Interviewer: The target is a Fur family ferric uptake regulator from Bacillota: MTTTRRNSRQRTLVYQAVKDSHSHPNAEEVYLLVRRQLPDISLGTVYRNLNLLVEMGLLHRIYTGMGADRFDAVVTAHPHLICSSCGGVFDLECQVERETAQLKQAFERSGATIDEVQVRAWGICDRCKQNHQEEK

The starting design is a 76-residue minibinder: MRRRRREKEEEFRAFLEIMLDIRENIKEQIKRGKLTKRRLRKIFKFLKDFKDEYDDYVDDKDAEELKEIILNAILQ

Here is the predicted structure of the unmutated complex.
Amino acid sequence: MTTTRRNSRQRTLVYQAVKDSHSHPNAEEVYLLVRRQLPDISLGTVYRNLNLLVEMGLLHRIYTGMGADRFDAVVTAHPHLICSSCGGVFDLECQVERETAQLKQAFERSGATIDEVQVRAWGICDRCKQNHQEEK
Amino acid sequence: MRRRRREKEEEFRAFLEIMLDIRENIKEQIKRGKLTKRRLRKIFKFLKDFKDEYDDYVDDKDAEELKEIILNAILQ
């Protein structure tokens, strides 16, 4: 009973931390934000709540391939850039709904049911591109 | 005094706004055909646990808002 009450509050605060962040935080960054209000929360509890929120579809996991996964609470799916140099995750300002619908249809010709197609790109962000040019 | 009850009531009202955002996410999942029976049960349990945690602080307006969130999750 008391544990159930704490779990609800903990999960809500984890969701809020991701939604308000805008920086696509990883679990450790979420942990640091949530502990400001819940100093006794463990990193393991934050991981558990992030996983549950992803299972509910309330958060989306962004696989970076370069370290810890990141999390996003945006209501609509949109494409992301993962910087190969700094590991940062950035929103790409383009609409890809037509392209992803076409891919979903094409993939379903294989006989699979496709629930979602997400667009992620790996490359060099503006900041890292500028730094590499200055180093020459 | 009643400082903790007042703080808990303020916390509930702040979290209710977050629950309305969750309702919009649920509507988007329905629109995209992603709301499975398994996801719905997990969402329902989360919303029910939230209501049970704050039951003592719910007034008539807050009750209608939370009921709408729960009904939307169940009916879809």

Where do they meet?

Designer: The binder's first two helices lie against a mostly helical site. It includes the target's basic R5, R9 and R11, its T12, Y15 and Q16, and a largely nonpolar stretch around M56 and L58. Every structure and outcome here is a computational prediction, not a measurement.

Interviewer: What happens when the binder takes D21N, F46R and D49N?

Designer: The mutant is predicted to weaken binding, and its placement is uncertain. Originally, D21 forms a salt bridge with target K19, F46 rests against target R11, M56 and L58, and D49 grazes target S8. Removing two acids and adding arginine beside a basic surface may be unfavorable, but their effects are inseparable.

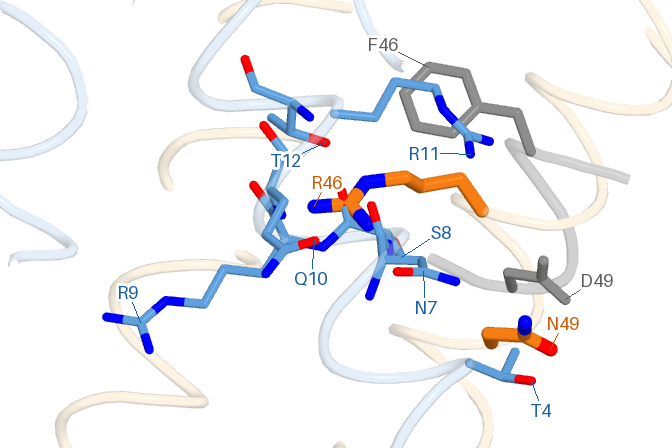
F46R and D49N are overlaid on the earlier pose near target S8, R11 and T12, with old side chains gray, new ones orange and target residues blue. Here and below, any dashes link polar atoms that lie close in one sampled model; some don't hold up in repeat predictions, and the text doesn't count them.

Interviewer: And I74L, in the binder's third helix?

Designer: Predicted affinity decreases, with no reliable docking. I74 has no consistent contact with the target, so the interface doesn't explain this.

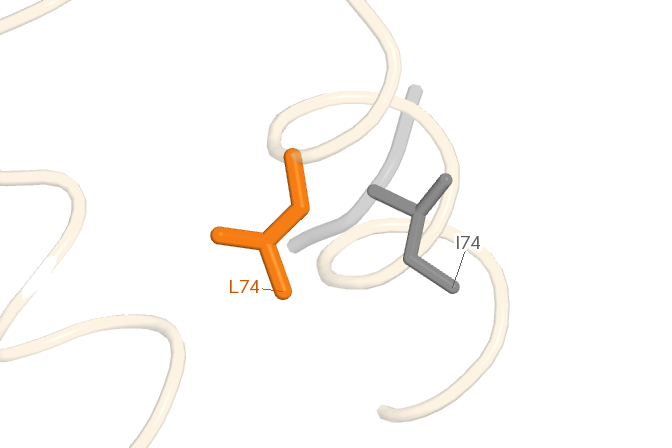
I74L is overlaid on the earlier pose, with no target residue near enough to draw.

Interviewer: What about K34I, in a binder loop?

Designer: It is predicted to be harmful. K34 only brushes target D115 and E116, and the mutant's position is unresolved. Isoleucine may suit those acidic neighbors poorly.

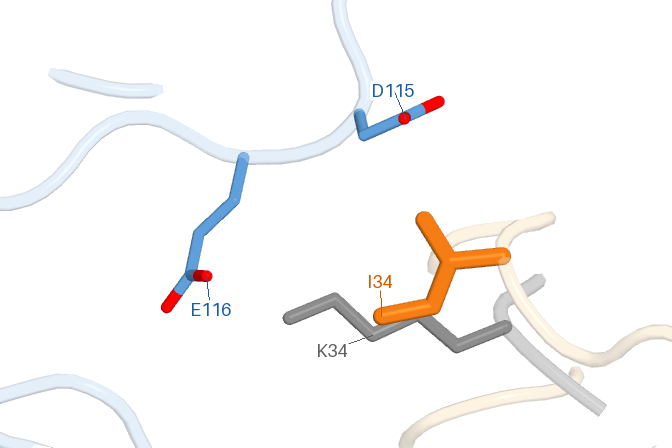
K34I is shown with target D115 and E116.

Interviewer: How does R39K fare, in the second helix?

Designer: Predicted affinity falls, and the binding arrangement becomes uncertain. R39 hydrogen-bonds to the backbone of target E55 and leans on M56. Lysine keeps the charge, so arginine's reach and broad, flat tip probably matter.

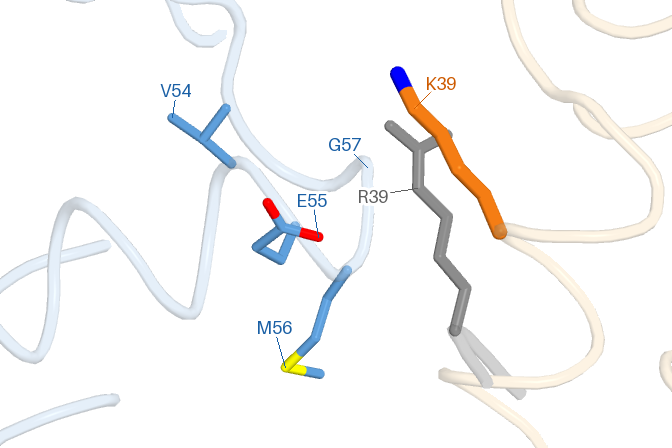
R39K is shown with target E55, M56 and G57.

Interviewer: Suppose we combine E11D, R39E and E53D?

Designer: That is predicted to weaken binding, leaving no dependable pose. Binder E11 pairs with target R9, while binder E53 touches target R5 and hydrogen-bonds to S8. Shorter aspartates may fall short of these partners, and glutamate at 39 cannot donate arginine's hydrogen bond.

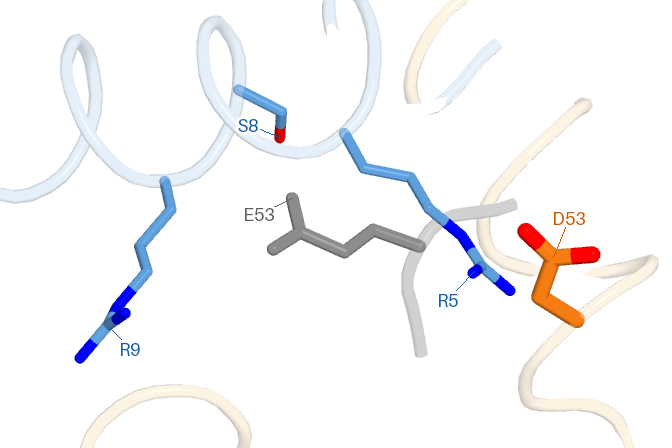
E53D is overlaid on the earlier pose near target R5, S8 and R9.

Interviewer: What do N25V, K34T and K42I do together?

Designer: Predicted affinity increases, making this the best design so far. The binder shifts. V25 trades a hydrogen bond to target L58's backbone for packing against G57 and L58, and T34 settles against target D115. I42 lies on target E55 and M56, giving up lysine's salt bridge to E55, which binder R38 now supplies. Binder F46 leaves target L58. Nonpolar coverage plausibly helps, though no single replacement can take credit.

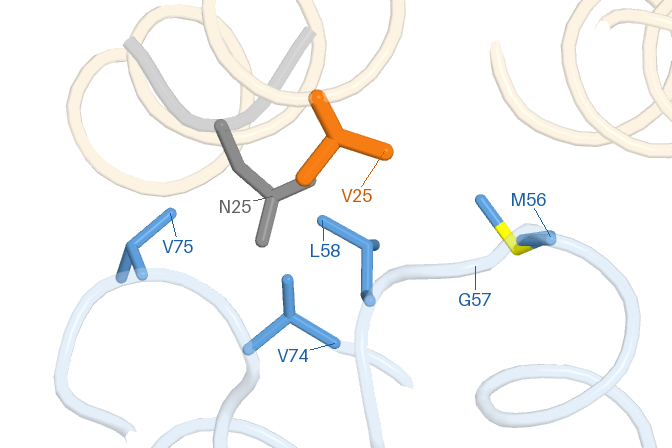
N25V is shown with target M56, G57, L58 and V75.

Interviewer: On that design, what about V25I, R39P and E53D?

Designer: Predicted affinity drops sharply, and no trustworthy pose emerges. Isoleucine could crowd V25's spot by target G57 and L58. Proline removes R39's hydrogen-bonding side chain and can distort a helix, while aspartate may miss E53's bonds to target S8.

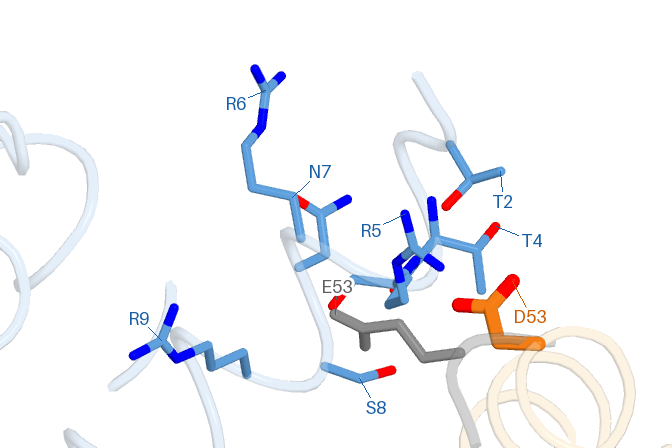
E53D is shown with target R5, R6, N7 and S8.

Interviewer: And A14S, F46D and D49L?

Designer: These are predicted to be very harmful, with the docking in doubt. Binder A14 and D49 barely reach the target, whereas F46 lies against target S8, R11 and M56. Replacing that broad ring with a small acid is the likeliest cause, though it isn't isolated.

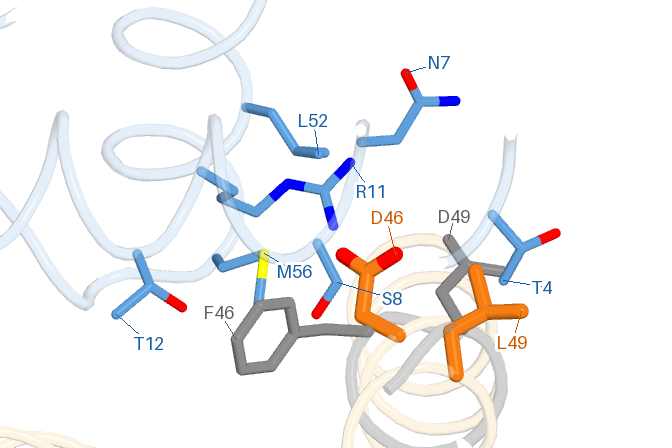
F46D and D49L are shown with target S8, R11, L52 and M56.

Interviewer: What does A14D do alone, in the first helix?

Designer: It is predicted to strengthen binding and joins the best design so far. Alanine only skims target T12 and Q16. Aspartate makes a salt bridge with target R9, and both hydrogen-bonds to and rests against Q16. It apparently engages polar partners that a methyl group cannot.

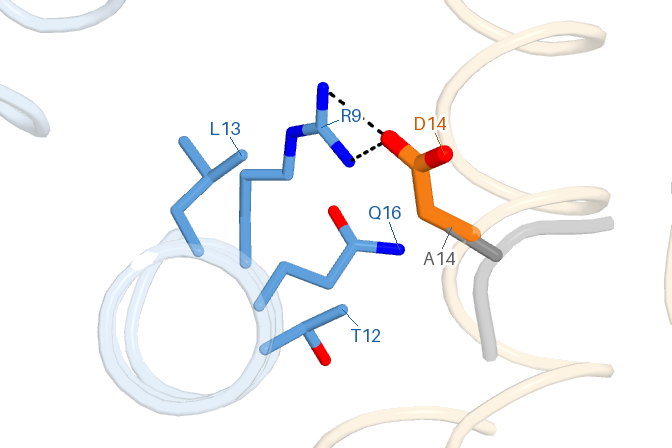
A14D is shown with target R9, T12, L13 and Q16.

Interviewer: How about I18Y, R38N and E53N?

Designer: A large decrease in affinity is predicted, without a credible pose. Binder I18 nestles among target T12, Y15 and L58, where tyrosine may be too bulky. The asparagines remove the charges behind R38's bridge to target E55 and E53's fit beside target R5 and R6.

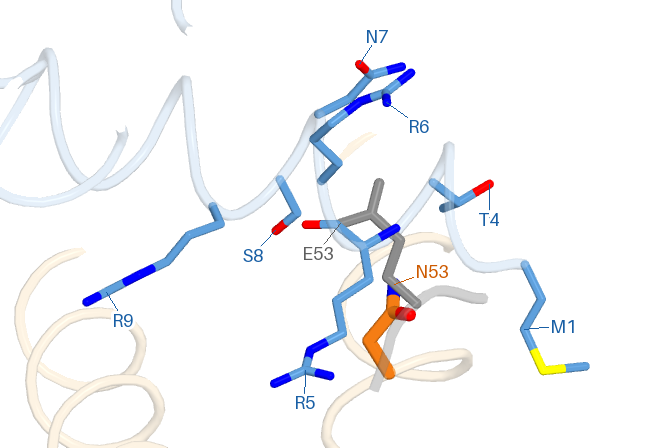
E53N is shown with target R5, R6, N7 and S8.

Interviewer: What comes of I42D, I43M and D49E?

Designer: The mutant is predicted to weaken binding greatly. I42 covers target L52, E55 and M56, but D42 scarcely reaches M56. M43 keeps its contact with M56, and E49 meets target T4. Binder I18, V25 and F46 each lose a contact. An acid on this greasy patch, beside acidic E55, seems the main problem.

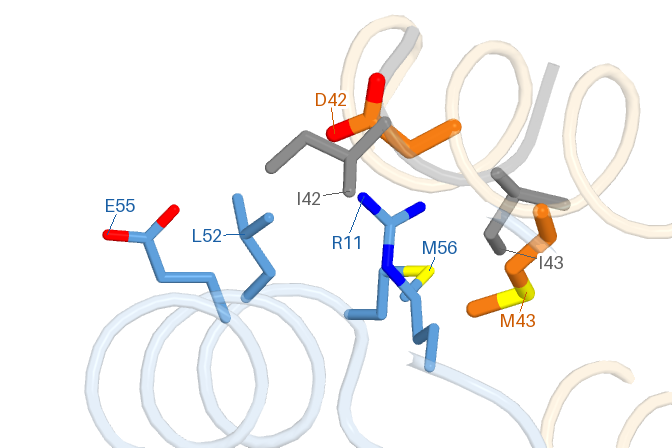
I42D and I43M are shown with target L52, E55 and M56.

Interviewer: And I18M with I43F?

Designer: The pair is predicted to be helpful, and both carry forward into the best design so far. M18 keeps target Y15 and L58 but leaves T12, while F43 stays on target M56. Binder I26 now reaches M56 too, F46 moves from target S8 and M56 to L52, and binder K45 approaches the similarly charged target R11. A flexible chain and a larger ring may improve the nonpolar fit, though their shares are unknown.

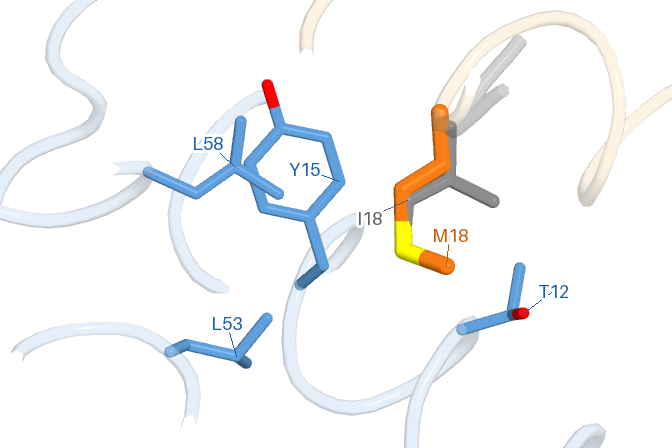
I18M is shown with target T12, Y15, L53 and L58.

Interviewer: What if that position then takes M18K?

Designer: Predicted affinity decreases steeply, and the placement is unreliable. Lysine is similarly long and flexible, but would bring a charge against target Y15 and L58, where isoleucine and methionine both fit.

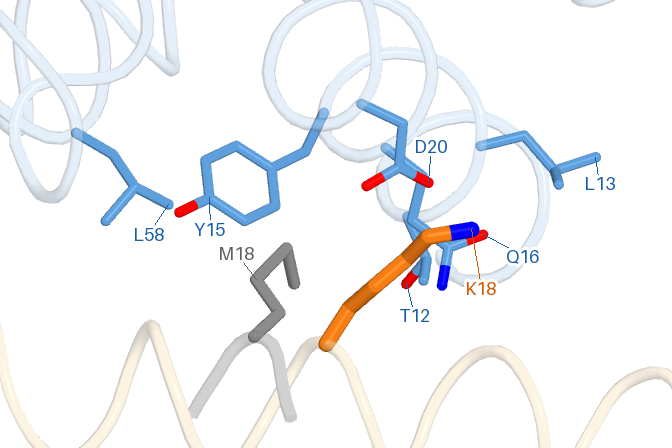
M18K is overlaid on the earlier pose near target T12, Y15 and L58.

Interviewer: How does R39Q compare with the best design so far?

Designer: It is predicted to be very harmful. Glutamine keeps the hydrogen bond to target E55's backbone but loses M56, as does binder I26. Binder E11's salt bridge to target R6 and D14's hydrogen bond to target Q16 also go, despite some new contacts elsewhere. Considering lysine's result too, neither charge nor that hydrogen bond alone seems sufficient.

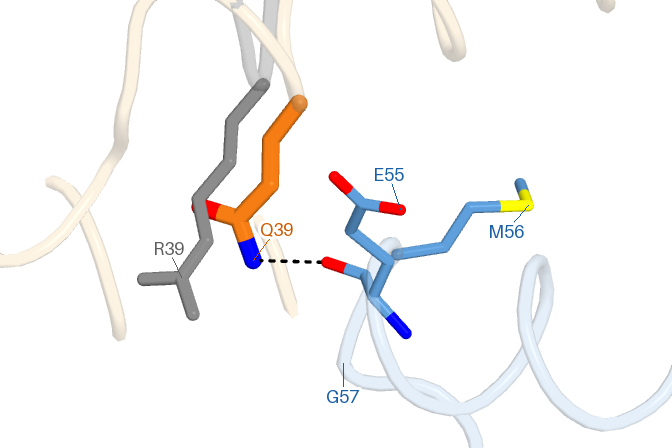
R39Q is shown with target E55, M56 and G57, the old binder overlaid on the new pose.

Interviewer: And K45I, in the second helix?

Designer: Predicted affinity goes down. K45 sits near positive target R11, but also rests on L52, whereas isoleucine makes no lasting contact. Binder E11's bridge to target R6 and D14's contacts with target Q16 disappear as well. Lysine's long stem may be worth more than the repulsion costs.

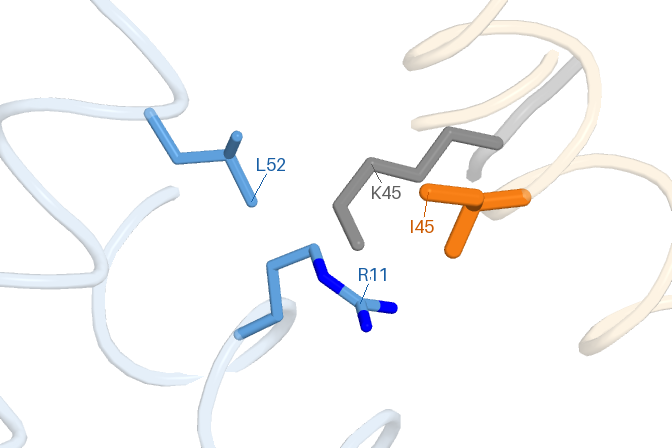
K45I is shown with target R11 and L52.

Interviewer: What about R38H, F43Q and F46Q?

Designer: They are predicted to weaken binding substantially, with no convincing pose. R38 pairs with target E55, F43 covers target M56, and F46 lies on target R11, L52 and L53. Histidine is shorter and mostly neutral, and the glutamines replace nonpolar rings, so all three could contribute.

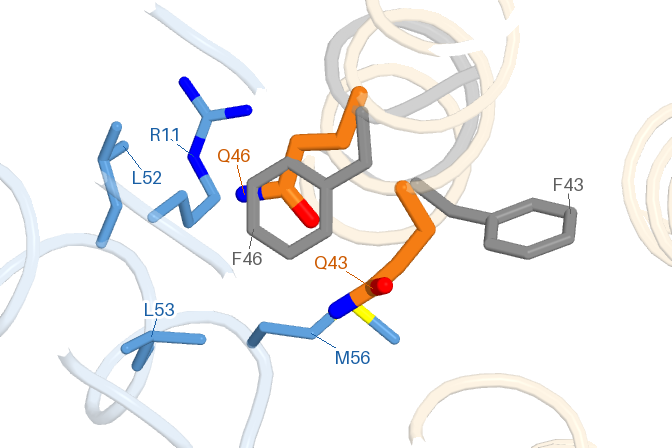
F46Q and F43Q are overlaid on the earlier pose near target R11, L52, L53 and M56.

Interviewer: Which design comes out best overall?

Designer: The one carrying A14D, I18M, N25V, K34T, K42I and I43F. Its modelled interface is confident, and its predicted binding is far stronger than the starting design's.

Its sequence is: MRRRRREKEEEFRDFLEMMLDIREVIKEQIKRGTLTKRRLRIFFKFLKDFKDEYDDYVDDKDAEELKEIILNAILQ

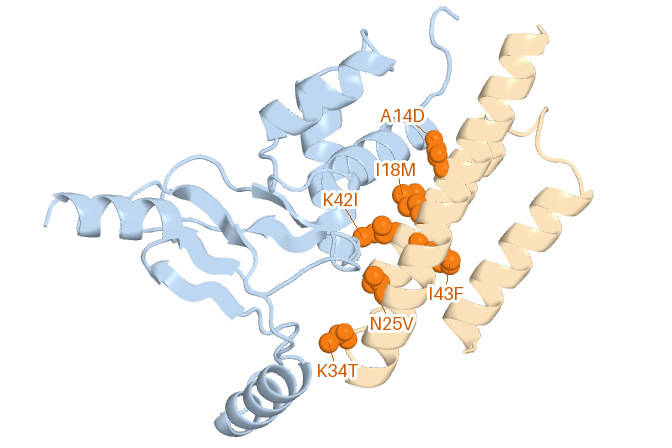
The final complex shows the target in pale blue, the binder in pale orange and side chains changed from the start as orange spheres.

Interviewer: So what does this target want from a binder?

Designer: The predictions favor a nonpolar center, with binder M18, V25, I42, F43 and F46 covering target Y15 and the patch from L52 to L58. Around it, they favor acids at binder 11, 14, 21 and 53, facing target R6, R9 and K19, and arginines at 38 and 39 beside target E55. Single replacements give the clearest support for D14, a nonpolar residue at 18, R39 and K45. Much of the rest is inferred from combined changes.

The predictions disfavor charged or polar residues in that center, shortening E53, and swapping R39 even for lysine. They also caution against removing a like charge without considering what its side chain rests on.